User: The target is a terminase gpP N-terminus-related DNA-binding protein from an unclassified Synechococcus, possibly just one domain of it.

Target sequence: MTPQMRQAARLYADGYSQEKIAERLSIRQKTVSNWATQCPLWQQEVTLIQAQLFHESNARTLKLANVCIPTLGDFIADPNTPPQHRLAAIGLTLQHARHQADHALRVRQAEALEQRIAAIEALQEQQAIDIEHRPVHELASGF

Starting minibinder sequence: SEASDKLLQAMQVSDSLIDAYGRLSEAFESLVARGAPQSTINEVAAALREVDAAIDVAGDVLYTALREWRRERRRRRRR

Folding the sequences together gives this model.
């Protein structure tokens, strides 16, 4: 991939339209469209950059949570917090705990699925090996 | 109080955006792992960028509201 193609992939991952990318790089929109539809290496670069950006953004999300959760605790504990606000803050704390529990369940389900796929792939590889090296008597009995 | 109202609202918005980001991030990773069409991946990526921008704004609002709430709390305790 050329430096221009990499720059276009970065802009696309940042959310620029193909038209805006073409304008910024002084190239035809058709060129960017051809990369997006006909260049798997370019598409892969876009996805890689998107994944990197969201990984970094996740850290910022964790920082926000690390401020919010202790603040809820202080807010609830303050005797001057109006009763209506205290109840709402308790509700938010419970919602956050539920979201974390749901996330953990989804992570376990994704891990379990990944393990099943790996096991299926290993079984398919073993079956291919077995077919190539199957003894004659086993083939007769397998029927 | 107004400080309590603003802080509570900022925390409510922050919690909603954190949850939305988590759900969309999981969807993005799943689509990539499954080899979904690039157009579908890009739609989720666009939603993630929108939520990420909202998280940035929510963080600024939360810090401002928290600072004001803490200042008001300190004044009450000194009395």
């Amino acid at each position: 991939m050329t430096p221009q193609m990499r720059q276009a992939a970065r802009l696309y991952a940042d959310g620029y339209s193909q038209e805006k990318i073409a304008e910024r790089l002084s190239i035809r929109q058709k060129t960017v469209s051809n990369w997006a539809t006909q260049c798997p290496l370019w598409q892969q670069e876009v996805t890689l950059i998107q994944a990197q950006l969201f990984h970094e953004s996740n850290a910022r999300t964790l920082k926000l949570a690390n401020v919010c959760i202790p603040t809820l605790g202080d807010f609830i504990a303050d005797p001057n917090t109006p009763p209506q606000h205290r109840l709402a803050a308790i509700g938010l704390t419970l919602q956050h705990a539920r979201h974390q529990a749901d996330h953990a369940l989804r992570v376990r389900q994704a891990e379990a699925l990944e393990q099943r796929i790996a096991a299926i792939e290993a079984l398919q590889e073993q079956q291919a090996i077995d077919i190539e090296h199957r003894p004659v008597h086993e083939l007769a009995s397998g029927f | 109080s107004e400080a309590s109202d603003k802080l509570l609202q900022a925390m409510q918005v922050s919690d909603s955006l954190i949850d939305a980001y988590g759900r969309l991030s999981e969807a993005f990773e799943s689509l990539v792992a499954r080899g979904a069409p690039q157009s579908t991946i890009n739609e989720v990526a666009a939603a993630l960028r929108e939520v990420d921008a909202a998280i940035d704004v929510a963080g600024d609002v939360l810090y401002t509201a928290l600072r004001e709430w803490r200042r008001e709390r300190r004044r009450r305790r000194r009395r």

Where does the binder sit?

Model: Its two helices lie along a largely helical surface of the target. The site runs from target Tyr12 and Phe54, past Leu64, Thr71 and Phe75, to the stretch between His85 and Arg106. All structures and binding outcomes here come from computation, not measurement.

User: The first trial is E29K, in the binder's first helix. What happens?

Model: The predicted stability of the complex is essentially unchanged. Neither glutamate nor lysine makes a lasting contact with the target, which probably explains why reversing the charge matters so little. The starting sequence remains the working design.

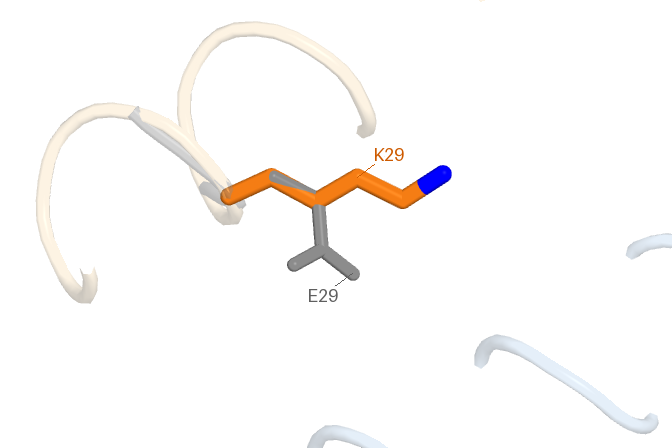
E29K has no target residue near enough to draw; the close-ups show old side chains in gray, new ones in orange and target residues in blue. Each close-up shows one of several predicted models, with close polar atoms joined by dashes; only those that persist from model to model count as bonds in the text.

User: What about L7M with S14P, in the same helix?

Model: The pair is predicted to destabilize the complex. Binder Leu7 rests against target Thr71 and Phe75, while methionine keeps only Phe75. Binder Pro14 retains serine's contact with target Leu64 and adds Cys68, but proline lacks the backbone NH that a helix needs. Either replacement could be responsible, and neither is kept.

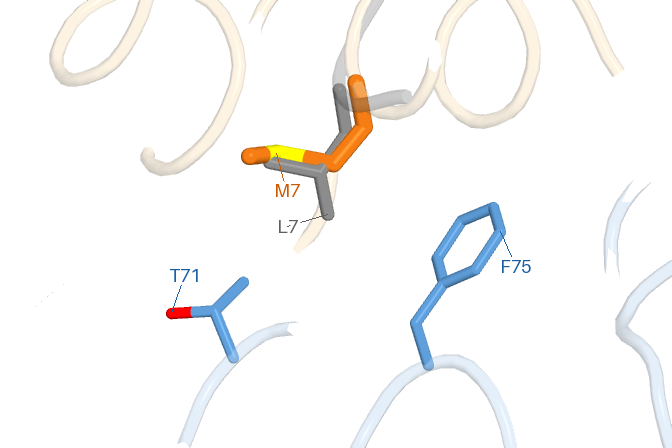
L7M beside target Thr71 and Phe75.

User: And D15S with D56K, one in each helix?

Model: Together they are predicted to stabilize the complex, and both enter the working design. Binder Asp15 lies against the greasy target Leu92, whereas the small, neutral serine touches and hydrogen-bonds to target His96. Binder Asp56 only grazes target Arg60, and lysine packs against it despite their shared positive charge. Binder Tyr21 also gains hydrogen bonds to target Ser57 and the Asn58 backbone. The trial cannot divide the credit between the replacements.

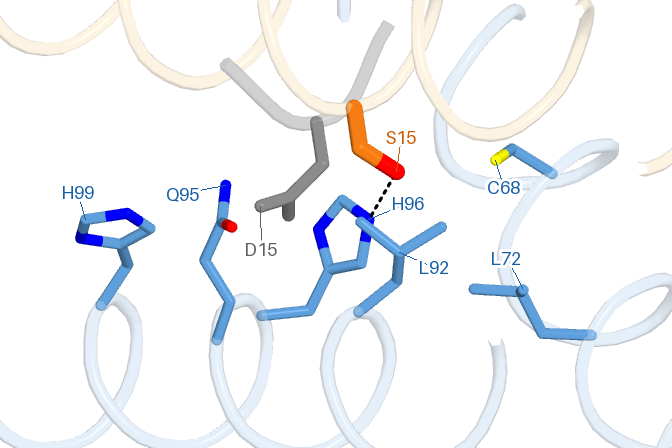
D15S among target residues including Leu92, Gln95 and His96.

User: What if M11L is combined with S15D, which restores the aspartate?

Model: No clear change in stability is predicted, so the working design stands. Leucine keeps binder Met11's contacts with target Cys68, Thr71 and Leu72 but misses Phe75. Binder Asp15 returns to target Leu92, giving up the hydrogen bond to His96. That bond may therefore be dispensable, unless the leucine makes up for its loss.

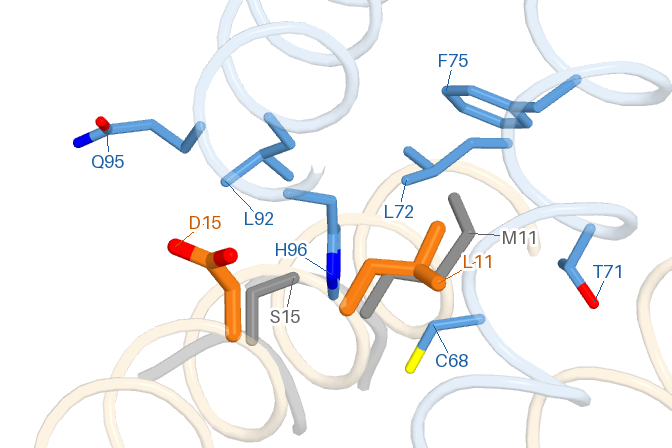
M11L and S15D, with target Cys68, Thr71, Leu72, Phe75, Leu92 and His96.

User: How do I18G and G59N fare?

Model: They are predicted to destabilize the complex severely and are discarded. Binder Ile18, in the first helix, nestles among target Thr61, Leu64, Ala65 and His96, while glycine only brushes Thr61. Binder position 59 has little contact as either glycine or asparagine. The likeliest cause is the loss of a buried hydrophobic side chain, along with glycine's poor support for a helix, though I18G is not tested alone.

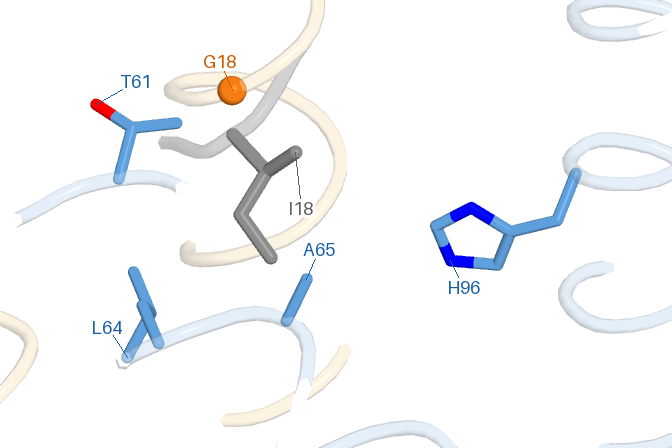
I18G with target Thr61, Leu64, Ala65 and His96.

User: What does Q38F do, early in the second helix?

Model: This replacement is predicted to stabilize the complex. Binder Gln38 hydrogen-bonds to target Thr47. Phenylalanine gives that up and settles against target Tyr12, Ala36, Trp42, Gln43 and Val46. Burying a ring in this largely aromatic and aliphatic pocket appears to be worth more than the polar contact. Phe38 joins the working design.

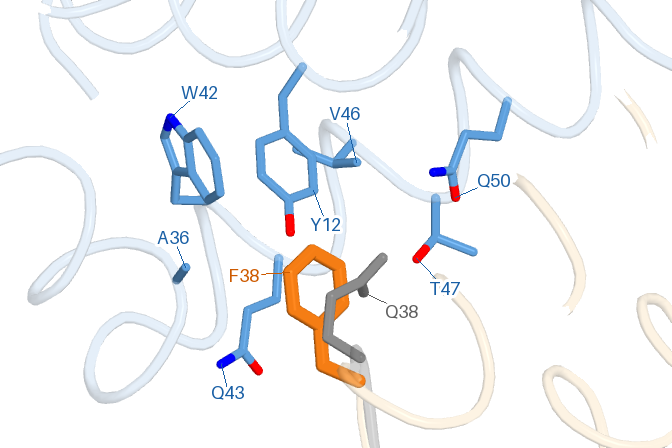
Q38F with target Tyr12, Ala36, Trp42, Gln43, Val46 and Thr47.

User: And D19F with G22A, back in the first helix?

Model: The complex is predicted to be about as stable as before, and neither is adopted. Binder Asp19 skims target Gln95 and His99, while phenylalanine packs against both and His96. Binder position 22 hardly reaches His99 either way. Binder Ile18 loses its contact with target His96, so the new packing may simply displace the old.

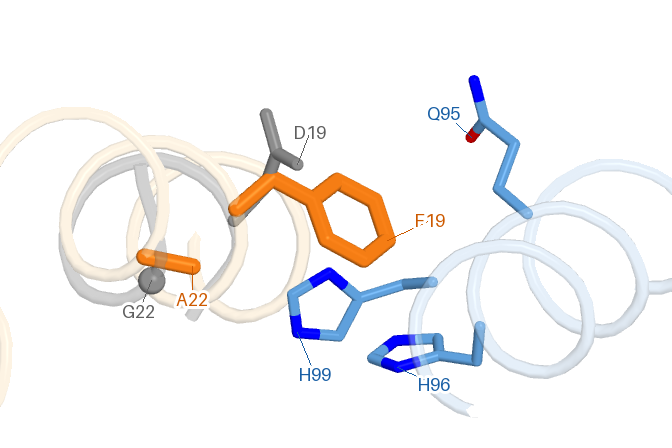
D19F and G22A near target Gln95, His96 and His99.

User: How about L8F?

Model: Here the prediction is a destabilized complex, so leucine stays. Binder Leu8 fits among target Phe75, His85, Ala88 and Ala89. Phenylalanine keeps His85 and Ala88 and reaches Gln84, but loses Phe75 and Ala89. Neighbouring binder Leu7 and Met11 also change their contacts, suggesting that the ring is too bulky to sit as leucine does.

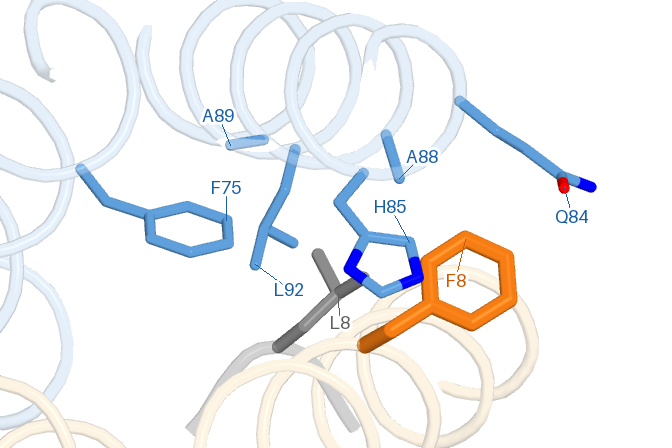
L8F with target Phe75, Gln84, His85, Ala88 and Ala89.

User: What comes of D5T, near the binder's N-terminus?

Model: It is predicted neither to stabilize nor to destabilize the complex appreciably. Binder Asp5 touches and hydrogen-bonds to target His85, which threonine scarcely reaches. That bond, at the end of the site, seems to contribute little. The working design keeps Asp5.

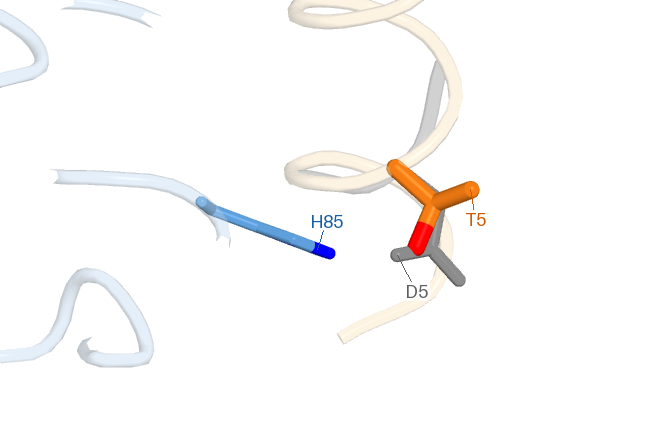
D5T next to target His85.

User: And F38Y together with D52P?

Model: The combination is predicted to destabilize the complex and is set aside. Binder Tyr38 keeps target Gln43 and Val46 but loses Tyr12, Ala36 and Trp42, perhaps because the pocket cannot accommodate its hydroxyl. Binder Pro52 still touches target Ser57, but forfeits aspartate's salt bridge to Arg60 and may distort the second helix. Both are plausible causes.

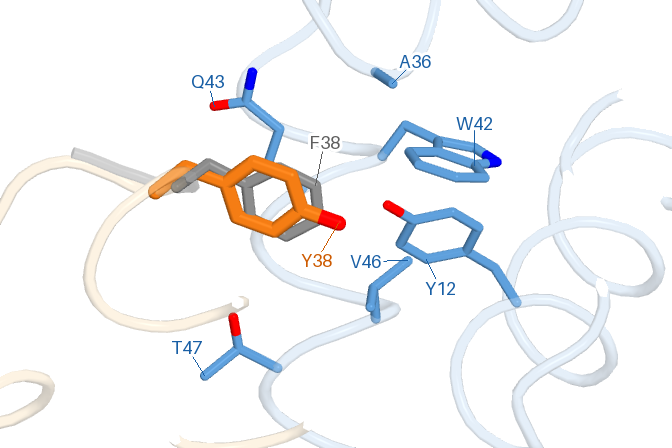
F38Y with target Tyr12, Ala36, Trp42, Gln43 and Val46.

User: What about N42R with L62V, both in the second helix?

Model: Predicted stability falls, so neither carries forward. Binder Asn42 hydrogen-bonds to target Tyr12 and Gln50, and arginine keeps only the Tyr12 interaction. Binder Leu62 lies against target Val67 and Cys68, while the shorter valine meets Leu64 instead. Binder Leu8 also loses target Ala88, and binder Met11 loses target Phe75, hinting at a shift in the fit.

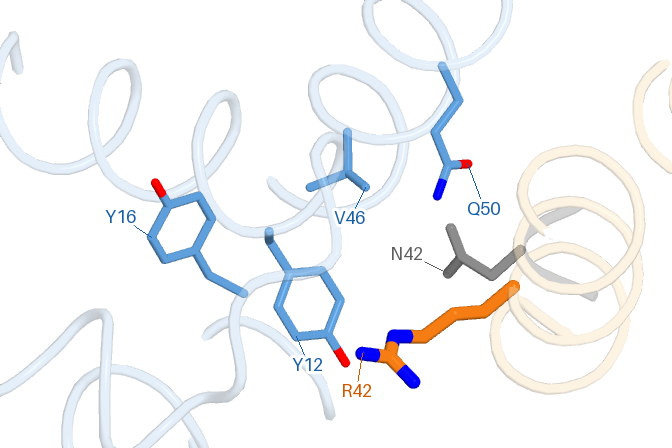
N42R with target Tyr12, Tyr16, Val46 and Gln50.

User: What does R76A do, near the C-terminus?

Model: It leaves the predicted stability about level and is not retained. Binder Arg76 forms a salt bridge with target Asp78 and touches Asn80, both in a loop. Alanine loses the bridge and barely reaches Asn80, but binder Arg73 now pairs with Asp78, which may compensate.

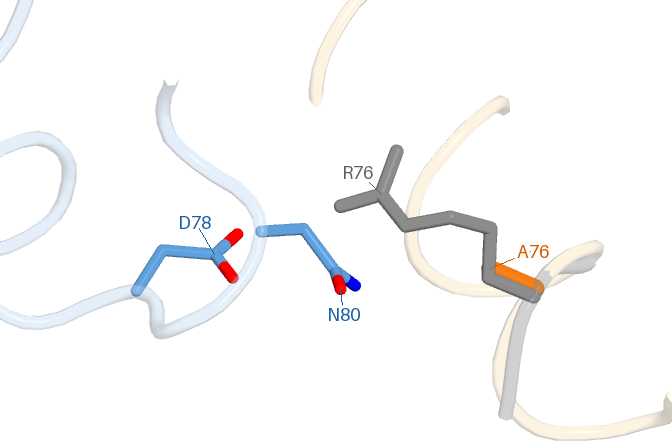
R76A near target Asp78 and Asn80.

User: Suppose F38Q is paired with K56N?

Model: That is predicted to destabilize the complex, and the working design holds. Binder Gln38 regains its hydrogen bond to target Thr47 but, of the pocket residues, touches only Gln43. Binder Asn56 largely loses lysine's packing against target Arg60. The result agrees with the earlier gain from Q38F alone, although K56N may contribute.

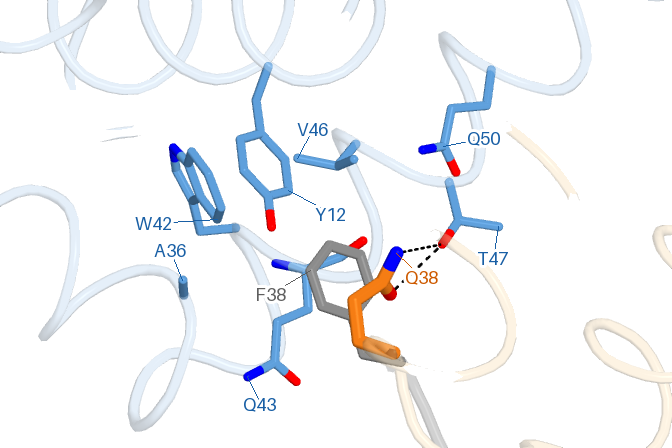
F38Q with target Tyr12, Trp42, Gln43, Val46 and Thr47.

User: And G22Q with A58Q?

Model: The predictions show no real difference in stability, so both are passed over. Binder Gly22 and Ala58 hardly touch target His99 and Leu64, respectively, and each glutamine packs against that same partner. These positions seem to have room for a longer polar side chain without rewarding it.

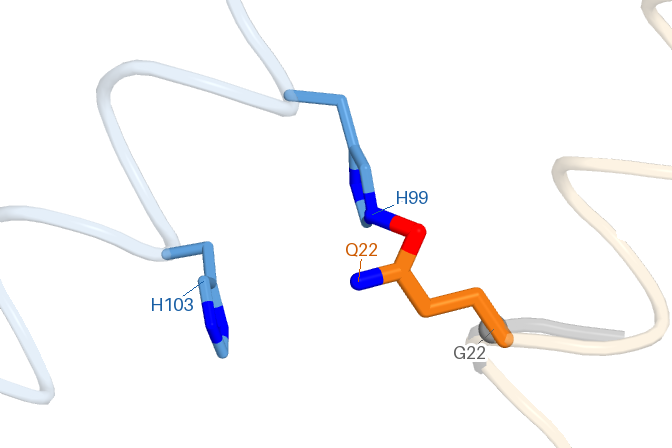
G22Q near target His99 and His103.

User: What happens with L48A and L62V?

Model: A destabilized complex is predicted, and both leucines stay. Binder Ala48 still touches target Phe54, though with less nonpolar surface to offer. Binder Val62 again trades target Val67 and Cys68 for Leu64, and binder Leu8 and Met11 lose the same partners as in the earlier L62V trial. That repetition casts suspicion on the valine without clearing L48A.

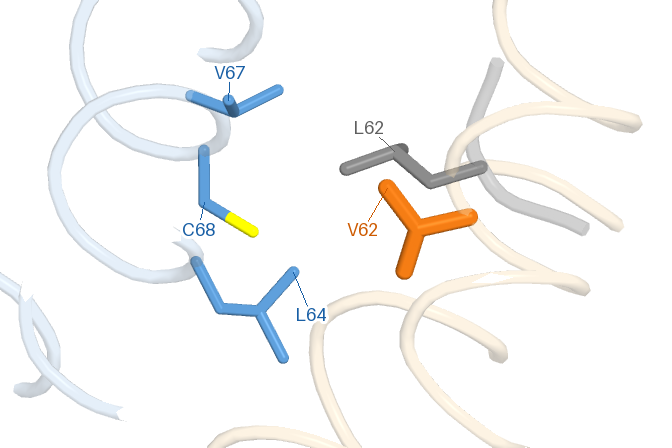
L62V with target Leu64, Val67 and Cys68.

User: How does F28I fare, late in the first helix?

Model: On its own it is predicted to destabilize the complex, so it is dropped. Binder Phe28 covers target Gln50, Ala51 and Phe54, whereas isoleucine reaches only Phe54. Binder Val32 also loses target Thr47, and binder Arg49 loses target Gly15 and Phe54. The broad ring probably holds this region in place better than a compact branched side chain can.

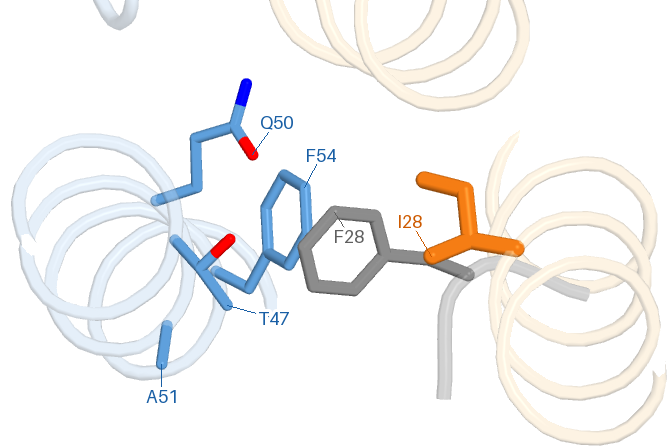
F28I with target Thr47, Gln50, Ala51 and Phe54.

User: And L62I with R73Y?

Model: These are predicted to destabilize the complex and are not taken up. Binder Ile62 keeps target Cys68 but loses Val67. Binder position 73 only grazes target Asp78 as either arginine or tyrosine. Isoleucine, like valine, branches close to the backbone and may fit here less well than leucine, but position 62 is never changed alone.

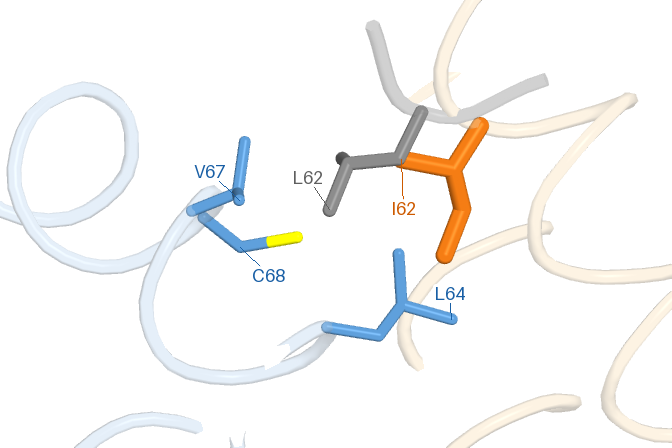
L62I with target Leu64, Val67 and Cys68.

User: Which design is best overall?

Model: It is the working design carrying D15S, D56K and Q38F. Relative to the start, these replacements are predicted to stabilize the complex greatly, and the modelled interface is a confident one.

Final sequence: SEASDKLLQAMQVSSSLIDAYGRLSEAFESLVARGAPFSTINEVAAALREVDAAIKVAGDVLYTALREWRRERRRRRRR

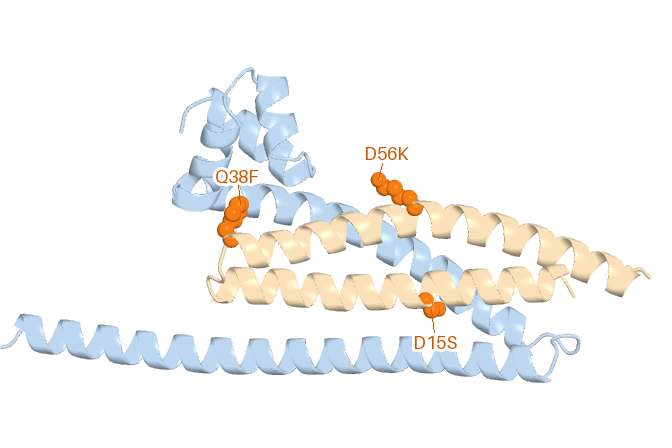
The whole final complex, with the target in pale blue, the binder in pale orange and the side chains that differ from the start as orange spheres.

User: So what does this target want from a binder?

Model: The predictions favor well-fitted hydrophobic side chains along both helices. Single replacements give the clearest evidence: binder Phe38 for the pocket around target Tyr12, Trp42 and Val46, binder Phe28 over target Gln50, Ala51 and Phe54, and binder Leu8 among target Phe75, Ala88 and Ala89. Paired trials also support binder Ile18 against target Thr61, Leu64 and Ala65, and binder Leu62 against target Val67 and Cys68.

Among polar residues, the predictions favor binder Ser15 and Lys56 as a pair, though their separate contributions are unresolved. Binder Asn42 and Asp52 are reasonable to keep for their bonds to target Tyr12, Gln50 and Arg60. Binder positions 5, 19, 22, 29, 58 and 76 appear tolerant of the replacements tried.

The predictions argue against a bulky ring at binder position 8 and against giving up phenylalanine at 28 or 38. Less directly, they disfavor glycine at 18, valine or isoleucine at 62, and proline within either helix.